# Shaping a minibinder for a Vibrio HPt domain protein

The target is an HPt domain-containing protein from Vibrio, and the sequence used here may be just one domain of it. The site is a mostly helical surface that mixes nonpolar side chains with serines and acidic residues.

Target sequence: MIDFSPFFKELDNNSESIQLVLEAFLEEYRDCQRTINQLYKEQNWPQLFMLAHSLKGILTSFGETEVSALLTNIETQSRVNGPVNEVDINEICQLMPLVEFQVKRELDKSIDSPEQCE

Starting minibinder, 74 residues: SETERIKEKLLQLIEFVMEYSDSDDMREILKRLYDIAKKNDLSAKVLRFMRRFLVSINGNNEYVIKFLKKFFDE

Predicted complex (target, then binder):
Amino acid sequence: MIDFSPFFKELDNNSESIQLVLEAFLEEYRDCQRTINQLYKEQNWPQLFMLAHSLKGILTSFGETEVSALLTNIETQSRVNGPVNEVDINEICQLMPLVEFQVKRELDKSIDSPEQCE
Amino acid sequence: SETERIKEKLLQLIEFVMEYSDSDDMREILKRLYDIAKKNDLSAKVLRFMRRFLVSINGNNEYVIKFLKKFFDE
């Protein structure tokens, strides 16, 4: 489970800013595990590095730690032109839909109760 | 002021990203982001976060990377 509290503080608890950032994340990265897997299969380490670096930066800002750690491994291995650990790729592909679900759920909370916390 | 300078550079970045976005939904999100950045008294901290975020979500976009290199090298 992602703890979004530090993310909210970075945006001064501005609900509109939070909402837009989460919406932009979902628009850009939904189903990105398919792209990650494709880049791995193609051994396209430069593009896999760029994606892993970018996604990790965003997930850490959300307070996500599990996929972020796997992306750190991917980033390090891709930077030196592989090989990338397939176990890490498979775990990212399994976990990313759960991350997307948690972001969607957080976005829905923001829309339903923009002025209130739990 | 430093906050106004960050704000102006952020607004320019948003406009550029909108121009090269392939997604109508993303362009609409970016238009809303532009409006709150322009209208609201967002802190320098929030404005820097937004800039960093936009750079991150465009990390695989060659045109955005080229823009950032030129824009911030000047």
């Amino acid at each position: 489970m992602i703890d979004f509290s530090p993310f909210f503080k970075e945006l001064d608890n501005n609900s509109e800013s939070i909402q837009l950032v989460l919406e932009a994340f979902l628009e850009e990265y939904r189903d990105c595990q398919r792209t990650i897997n494709q880049l791995y299969k193609e051994q396209n380490w430069p593009q896999l590095f760029m994606l892993a670096h970018s996604l990790k930066g965003i997930l850490t800002s959300f307070g996500e730690t599990e996929v972020s750690a796997l992306l750190t491994n991917i980033e390090t291995q891709s930077r030196v032109n592989g090989p990338v650990n397939e176990v890490d790729i498979n775990e990212i592909c399994q976990l990313m839909p759960l991350v997307e679900f948690q972001v969607k759920r957080e976005l829905d909370k923001s829309i339903d109760s923009p002025e209130q916390c739990e | 002021s430093e906050t106004e300078r960050i704000k102006e550079k952020l607004l320019q970045l948003i406009e550029f990203v909108m121009e090269y976005s392939d997604s109508d939904d993303m362009r609409e999100i970016l238009k809303r982001l532009y409006d709150i950045a322009k209208k609201n008294d967002l802190s320098a901290k929030v404005l820097r976060f937004m800039r960093r975020f936009l750079v991150s979500i465009n990390g695989n976009n060659e045109y955005v990377i080229k823009f950032l290199k030129k824009f911030f090298d000047e």

All structures and binding effects described here are computed predictions, and none has been measured. Each mutant is made from the running best, initially the starting design, and compared with it. Changes are always in the binder and carry forward only where stated.

## Helices 2 and 3 at the interface

What happens when Phe49 to Tyr is paired with Met50 to Arg? Both lie in helix 3, where Phe49 rests against target Phe7, Glu10, Leu11, Val21 and Ser61, and Met50 against target Ser17.

Prediction: Computed binding goes down sharply, and the binder cannot be placed reliably. A charged arginine may be hard to accommodate beside the nonpolar contacts, but this pair does not separate the two changes.

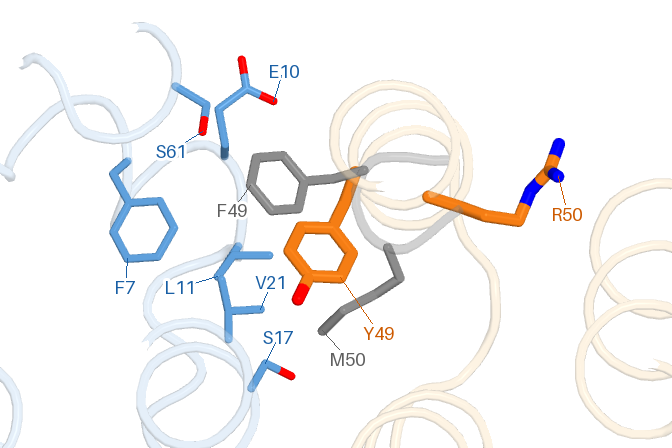
Phe49 to Tyr and Met50 to Arg are overlaid on the earlier pose, with old side chains gray, new ones orange, and target residues, including Phe7, Ser17 and Ser61, blue. Here and below, any dashes link polar atoms that lie close in one sampled model; the discussion ignores those that don't recur across predictions.

What does Asp25 to Arg do? In helix 2, Asp25 sits close to the negative charge of target Glu27.

Prediction: The predicted effect is large and positive, and this mutant becomes the running best. Arg25 lies against target Glu27, while binder Ile57 eases off target Ile58. Replacing a repelling charge with a complementary one probably explains the gain.

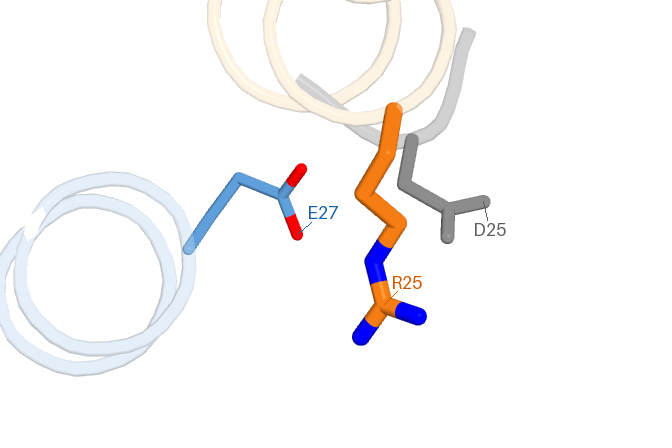
Asp25 to Arg is shown beside target Glu27.

How do Phe49 to Gly and Ile57 to Gln fare together? Phe49 covers the patch around target Leu11, while Ile57, farther along helix 3, grazes target Ala24, Glu28, Tyr29 and Ile58.

Prediction: Computed binding goes far down, leaving no dependable model of the complex. Losing the ring probably leaves a gap, though the polar glutamine may contribute too.

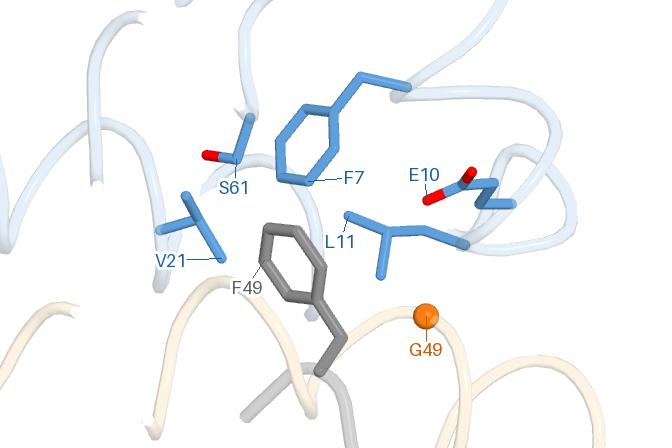
Phe49 to Gly is shown with target Phe7, Glu10, Leu11, Val21 and Ser61.

What follows from Ile36 to Val? This helix 2 residue touches target Glu16, Ser17 and Leu20.

Prediction: Computed binding holds about level. Valine no longer reaches target Ser17 but keeps the other contacts, which apparently suffice.

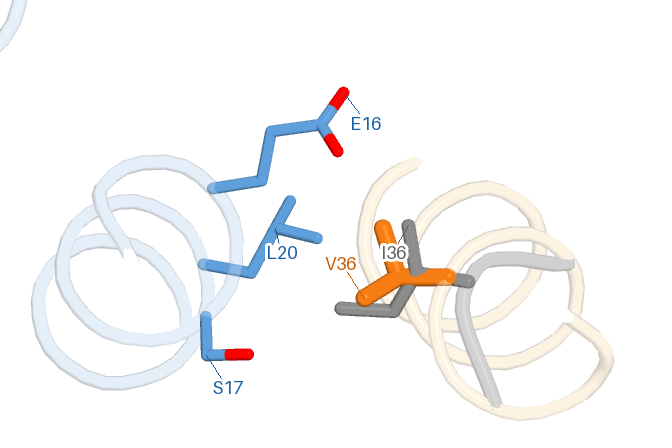
Ile36 to Val is shown with target Glu16, Ser17 and Leu20.

What about Gly59 to Ala? In the loop after helix 3, Gly59 brushes target Met50 and Ser54.

Prediction: The predicted effect is neutral. Alanine's contact is just as faint. Binder Ile57 regains target Ile58, while binder Ser56 loses its backbone hydrogen bond to target Ser54.

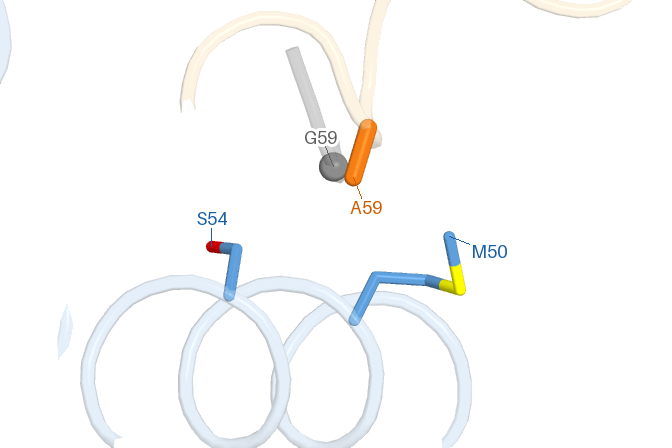
Gly59 to Ala is shown near target Met50 and Ser54.

How does Phe49 to Met turn out? The ring spans target Phe7, Glu10, Leu11, Val21 and Ser61.

Prediction: Computed binding goes down. Methionine misses target Val21 and Ser61, and binder Lys45 loses its hydrogen bond to the backbone of target Lys9. A slender, flexible chain seems to cover this patch less well than a broad ring.

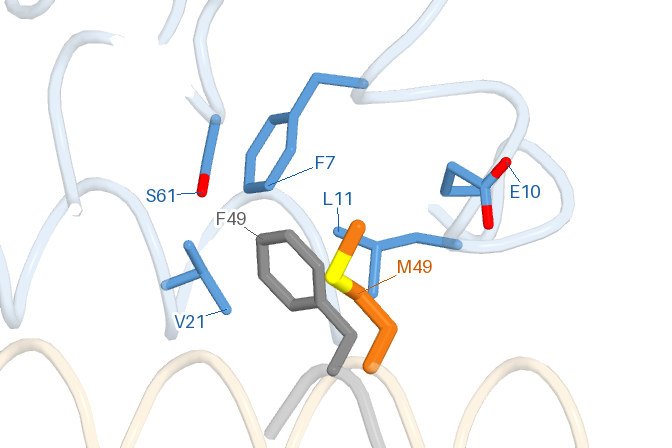
Phe49 to Met is shown with target Phe7, Glu10, Leu11, Val21 and Ser61.

What comes of Ile57 to Leu? The isoleucine lightly meets target Ala24, Glu28, Tyr29 and Ile58.

Prediction: There is little movement in computed binding. Leucine sits more snugly against those residues, but binder Met50 loses target Val21, possibly offsetting that.

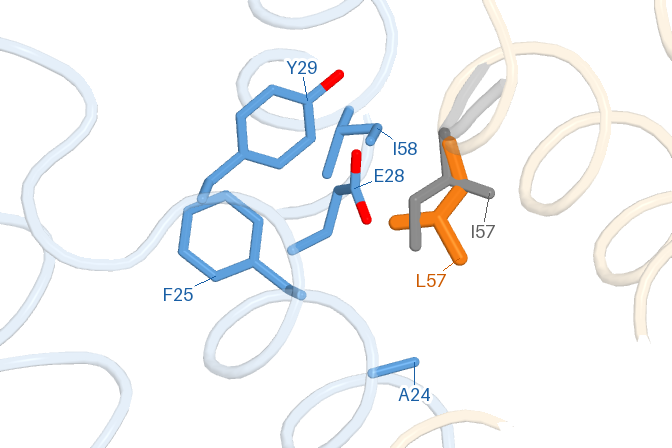
Ile57 to Leu is shown with target Ala24, Glu28, Tyr29 and Ile58.

What is the effect of Arg32 to Lys? From helix 2, Arg32 leans on target Leu20 and forms a salt bridge with target Glu23.

Prediction: Computed binding stays much the same. Lysine keeps the leucine contact without the salt bridge, suggesting that this charge pair adds little.

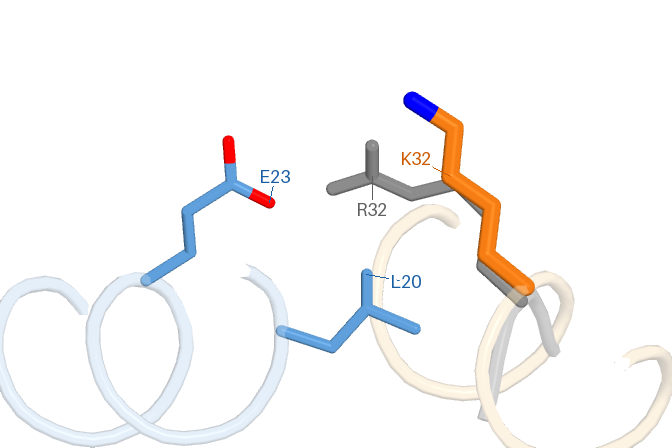
Arg32 to Lys is shown with target Leu20 and Glu23.

What if Arg25 to Phe accompanies Ile29 to Ala? Both helix 2 residues touch target Glu27, and Ile29 also meets target Glu23 and Ala24.

Prediction: The predicted effect is strongly negative, with no trustworthy bound arrangement. The mutant gives up both a complementary charge and nonpolar bulk, and either loss could matter.

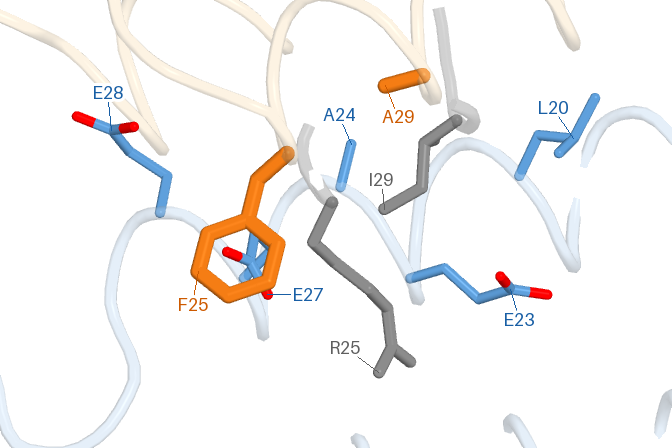
Arg25 to Phe and Ile29 to Ala are overlaid on the earlier pose near target Glu23, Ala24 and Glu27.

## Helix 3 and the loop before it

How do Phe49 to Tyr and Ser56 to Leu work together? Phe49's contacts include target Ser61. Ser56, also in helix 3, touches target Ile58 and makes a backbone hydrogen bond to target Ser54.

Prediction: Computed binding goes up, and both changes join Arg25 in the running best. Tyr49 keeps the ring's contacts and adds a hydrogen bond to target Ser61. Leu56 keeps serine's contacts and also covers target Gly57, whose lack of a side chain plausibly leaves room. Either change, or both, could supply the gain.

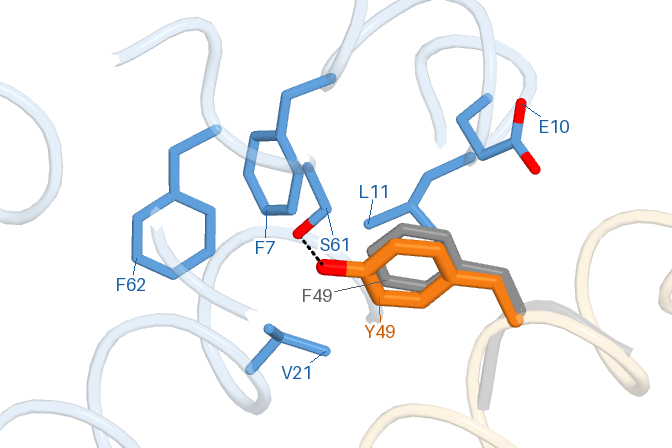
Phe49 to Tyr is shown with target Phe7, Leu11, Val21, Ser61 and Phe62.

What results from Glu2 to Lys with Leu42 to Phe? Glu2, in helix 1, has no lasting target contact, and Leu42, in the loop before helix 3, skims target Asn14 and Ser17.

Prediction: Computed binding goes down steeply, and the binder's position becomes uncertain. The sparse original contacts do not explain so large a drop.

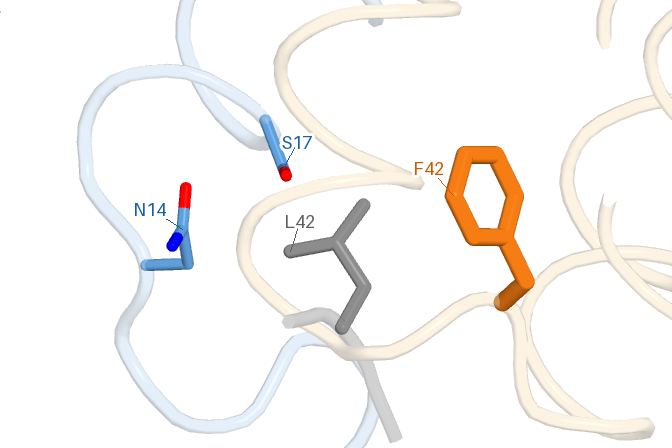
Leu42 to Phe is overlaid on the earlier pose near target Asn14 and Ser17.

Where does Val46 to Ala lead? Early in helix 3, Val46 sits against target Leu11 and Asp12.

Prediction: The predicted effect is about nil. Alanine keeps only target Leu11, and binder Lys45 loses its salt bridge to target Asp12. The loop may compensate, as binder Leu42 settles against target Asn14 and binder Ser43 gains a backbone hydrogen bond to target Asp12.

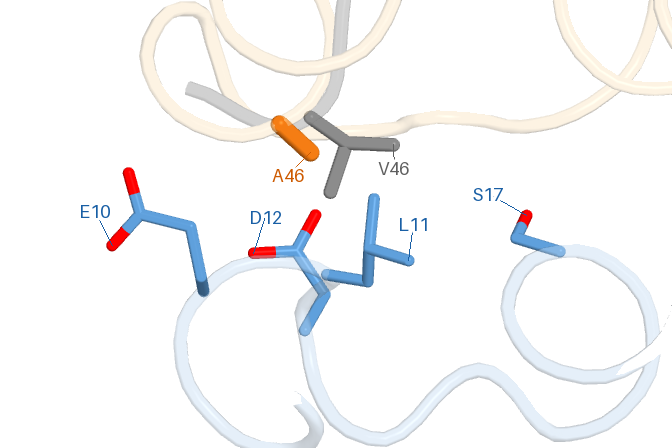
Val46 to Ala is shown with target Glu10, Leu11, Asp12 and Ser17.

What does Leu42 to Phe do alone? The leucine lies just within reach of target Asn14 and Ser17.

Prediction: The predicted effect is heavily negative, and no clear binding position emerges. This change alone is enough to account for the result with Glu2 to Lys. The ring may crowd the loop or disturb the binder's fold, though the contacts do not show how.

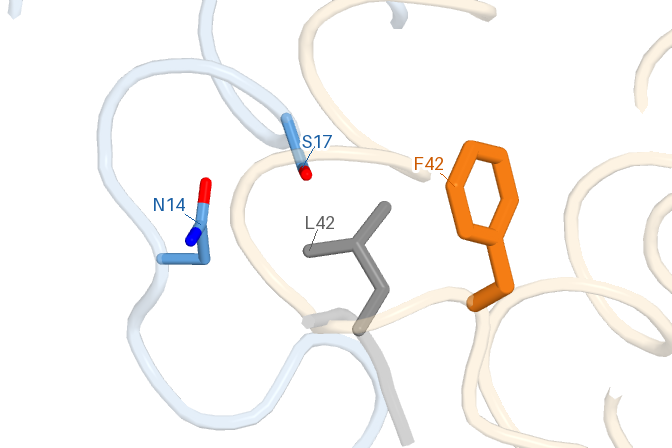
Leu42 to Phe is laid onto the earlier pose beside target Asn14 and Ser17.

And Leu42 to Phe combined with Ile57 to Val? Leu42 grazes target Asn14 and Ser17, while Ile57 now rests on target Ala24 and Glu28.

Prediction: Again computed binding goes far down, without a reliable complex. Phe42 is the likely cause, given its effect alone.

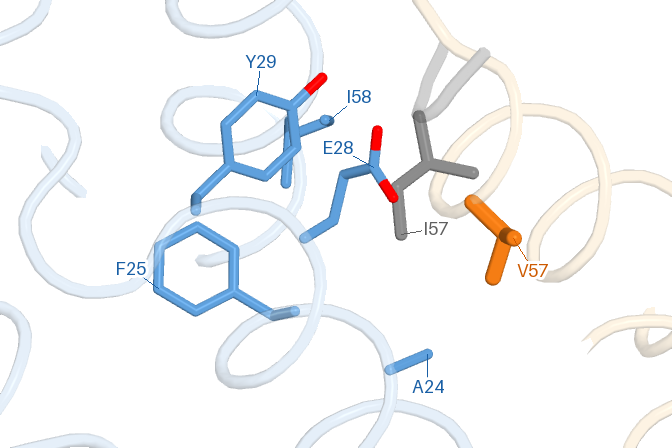
Ile57 to Val is shown with target Ala24, Glu28, Tyr29 and Ile58.

How does Val46 to Phe fare? The valine contacts target Leu11 and Asp12.

Prediction: Computed binding goes down by a wide margin. The ring meets target Leu11 and Ser17, while binder Ile36 and Met50 lose that serine and binder Tyr49 loses target Val21. Since alanine is tolerated here, excess bulk probably pushes the neighbors off the target.

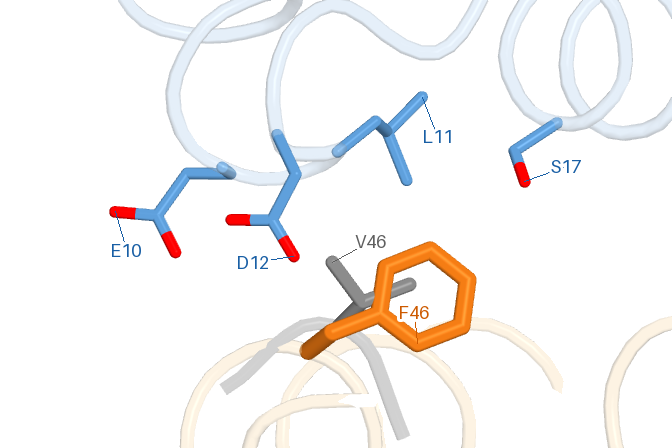
Val46 to Phe is shown with target Glu10, Leu11, Asp12 and Ser17.

## Around target Ala24 and Ile58

What happens with Phe53 to Ile? From the middle of helix 3, Phe53 presses against target Val21, Ala24 and Ile58.

Prediction: The predicted effect is large and negative. Isoleucine makes only glancing contact with target Val21 and Ser61, and binder Met26, Ile36 and Lys45 also lose contacts. The shorter, branched side chain seems unable to fill the ring's nonpolar space.

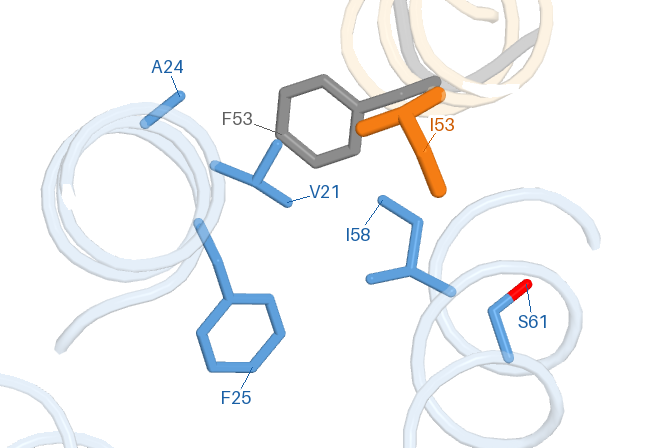
Phe53 to Ile is shown with target Val21, Ala24, Phe25, Ile58 and Ser61.

What do Val46 to Ala and Ile57 to Val do jointly? Val46 touches target Leu11 and Asp12, and Ile57 touches target Ala24 and Glu28.

Prediction: Computed binding is essentially unchanged. Ala46 retains target Leu11, Val57 retains target Glu28, and the loop gains the same contacts as with Ala46 alone. Both positions appear to tolerate trimming.

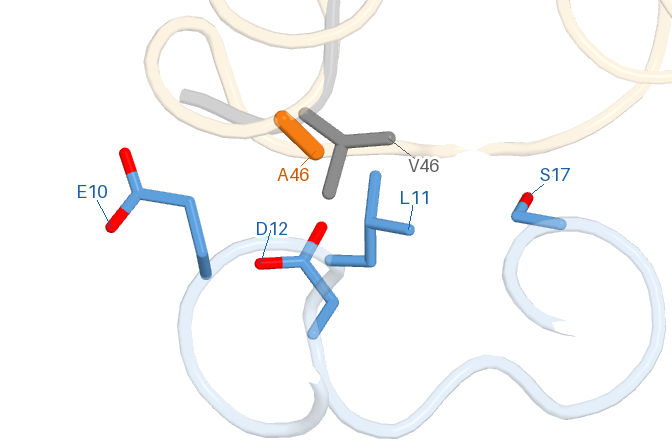
Val46 to Ala is shown among target Glu10, Leu11, Asp12 and Ser17.

What comes of Met26 to Pro with Leu56 to Asp? Met26, in helix 2, lies against target Ala24, Glu27 and Glu28. Leu56 covers target Gly57 and Ile58, with a backbone hydrogen bond to target Ser54.

Prediction: Computed binding goes down drastically, and the modelled placement is unreliable. Proline may distort helix 2, and aspartate brings charge to a nonpolar contact, but their shares cannot be separated.

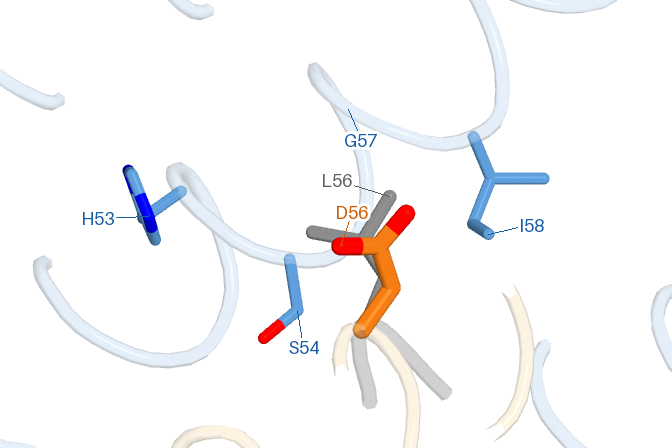
Leu56 to Asp is shown with target His53, Ser54, Gly57 and Ile58.

How does Ile57 to Val combine with Gly59 to Ala? Ile57 meets target Ala24 and Glu28, and Gly59 skims target Met50 and Ser54.

Prediction: The predicted effect is neutral. Val57 keeps target Glu28, Ala59 stays peripheral, and binder Asn60 loses a hydrogen bond to the backbone of target Leu51. This edge seems forgiving of small changes.

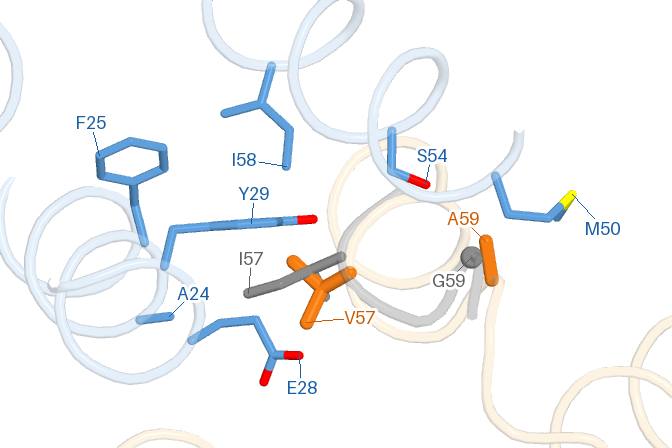
Ile57 to Val and Gly59 to Ala are shown with target Ala24, Glu28, Met50 and Ser54.

## The whole interface

The best design overall carries Asp25 to Arg, Phe49 to Tyr and Ser56 to Leu, and its computed binding is far better than the starting design's.

Final sequence: SETERIKEKLLQLIEFVMEYSDSDRMREILKRLYDIAKKNDLSAKVLRYMRRFLVLINGNNEYVIKFLKKFFDE

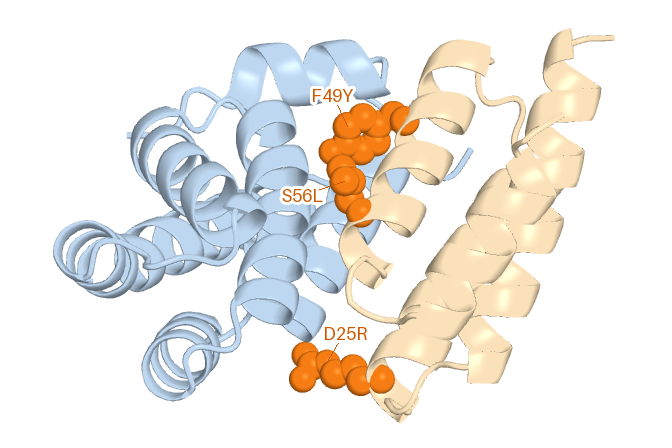
The final complex shows the target in pale blue and the binder in pale orange, with side chains that differ from the start as orange spheres.

The predictions favor two aromatic anchors on binder helix 3: Phe53 against target Val21, Ala24 and Ile58, and a ring at position 49 reaching from target Phe7 to Ser61. Tyr49 and Leu56 are favored as a pair. On helix 2, they favor arginine at 25, which forms a salt bridge with target Glu27 in the final model despite lying near target Arg30. Binder Met26 and Ile29 supply nonpolar contact alongside it, though neither is tested alone.

Binder positions 32, 36, 57 and 59 accept conservative changes with little predicted effect, and position 46 suits valine or alanine. The predictions argue against aspartate at 25, phenylalanine at 42 or 46, and giving up the ring at 49 or 53.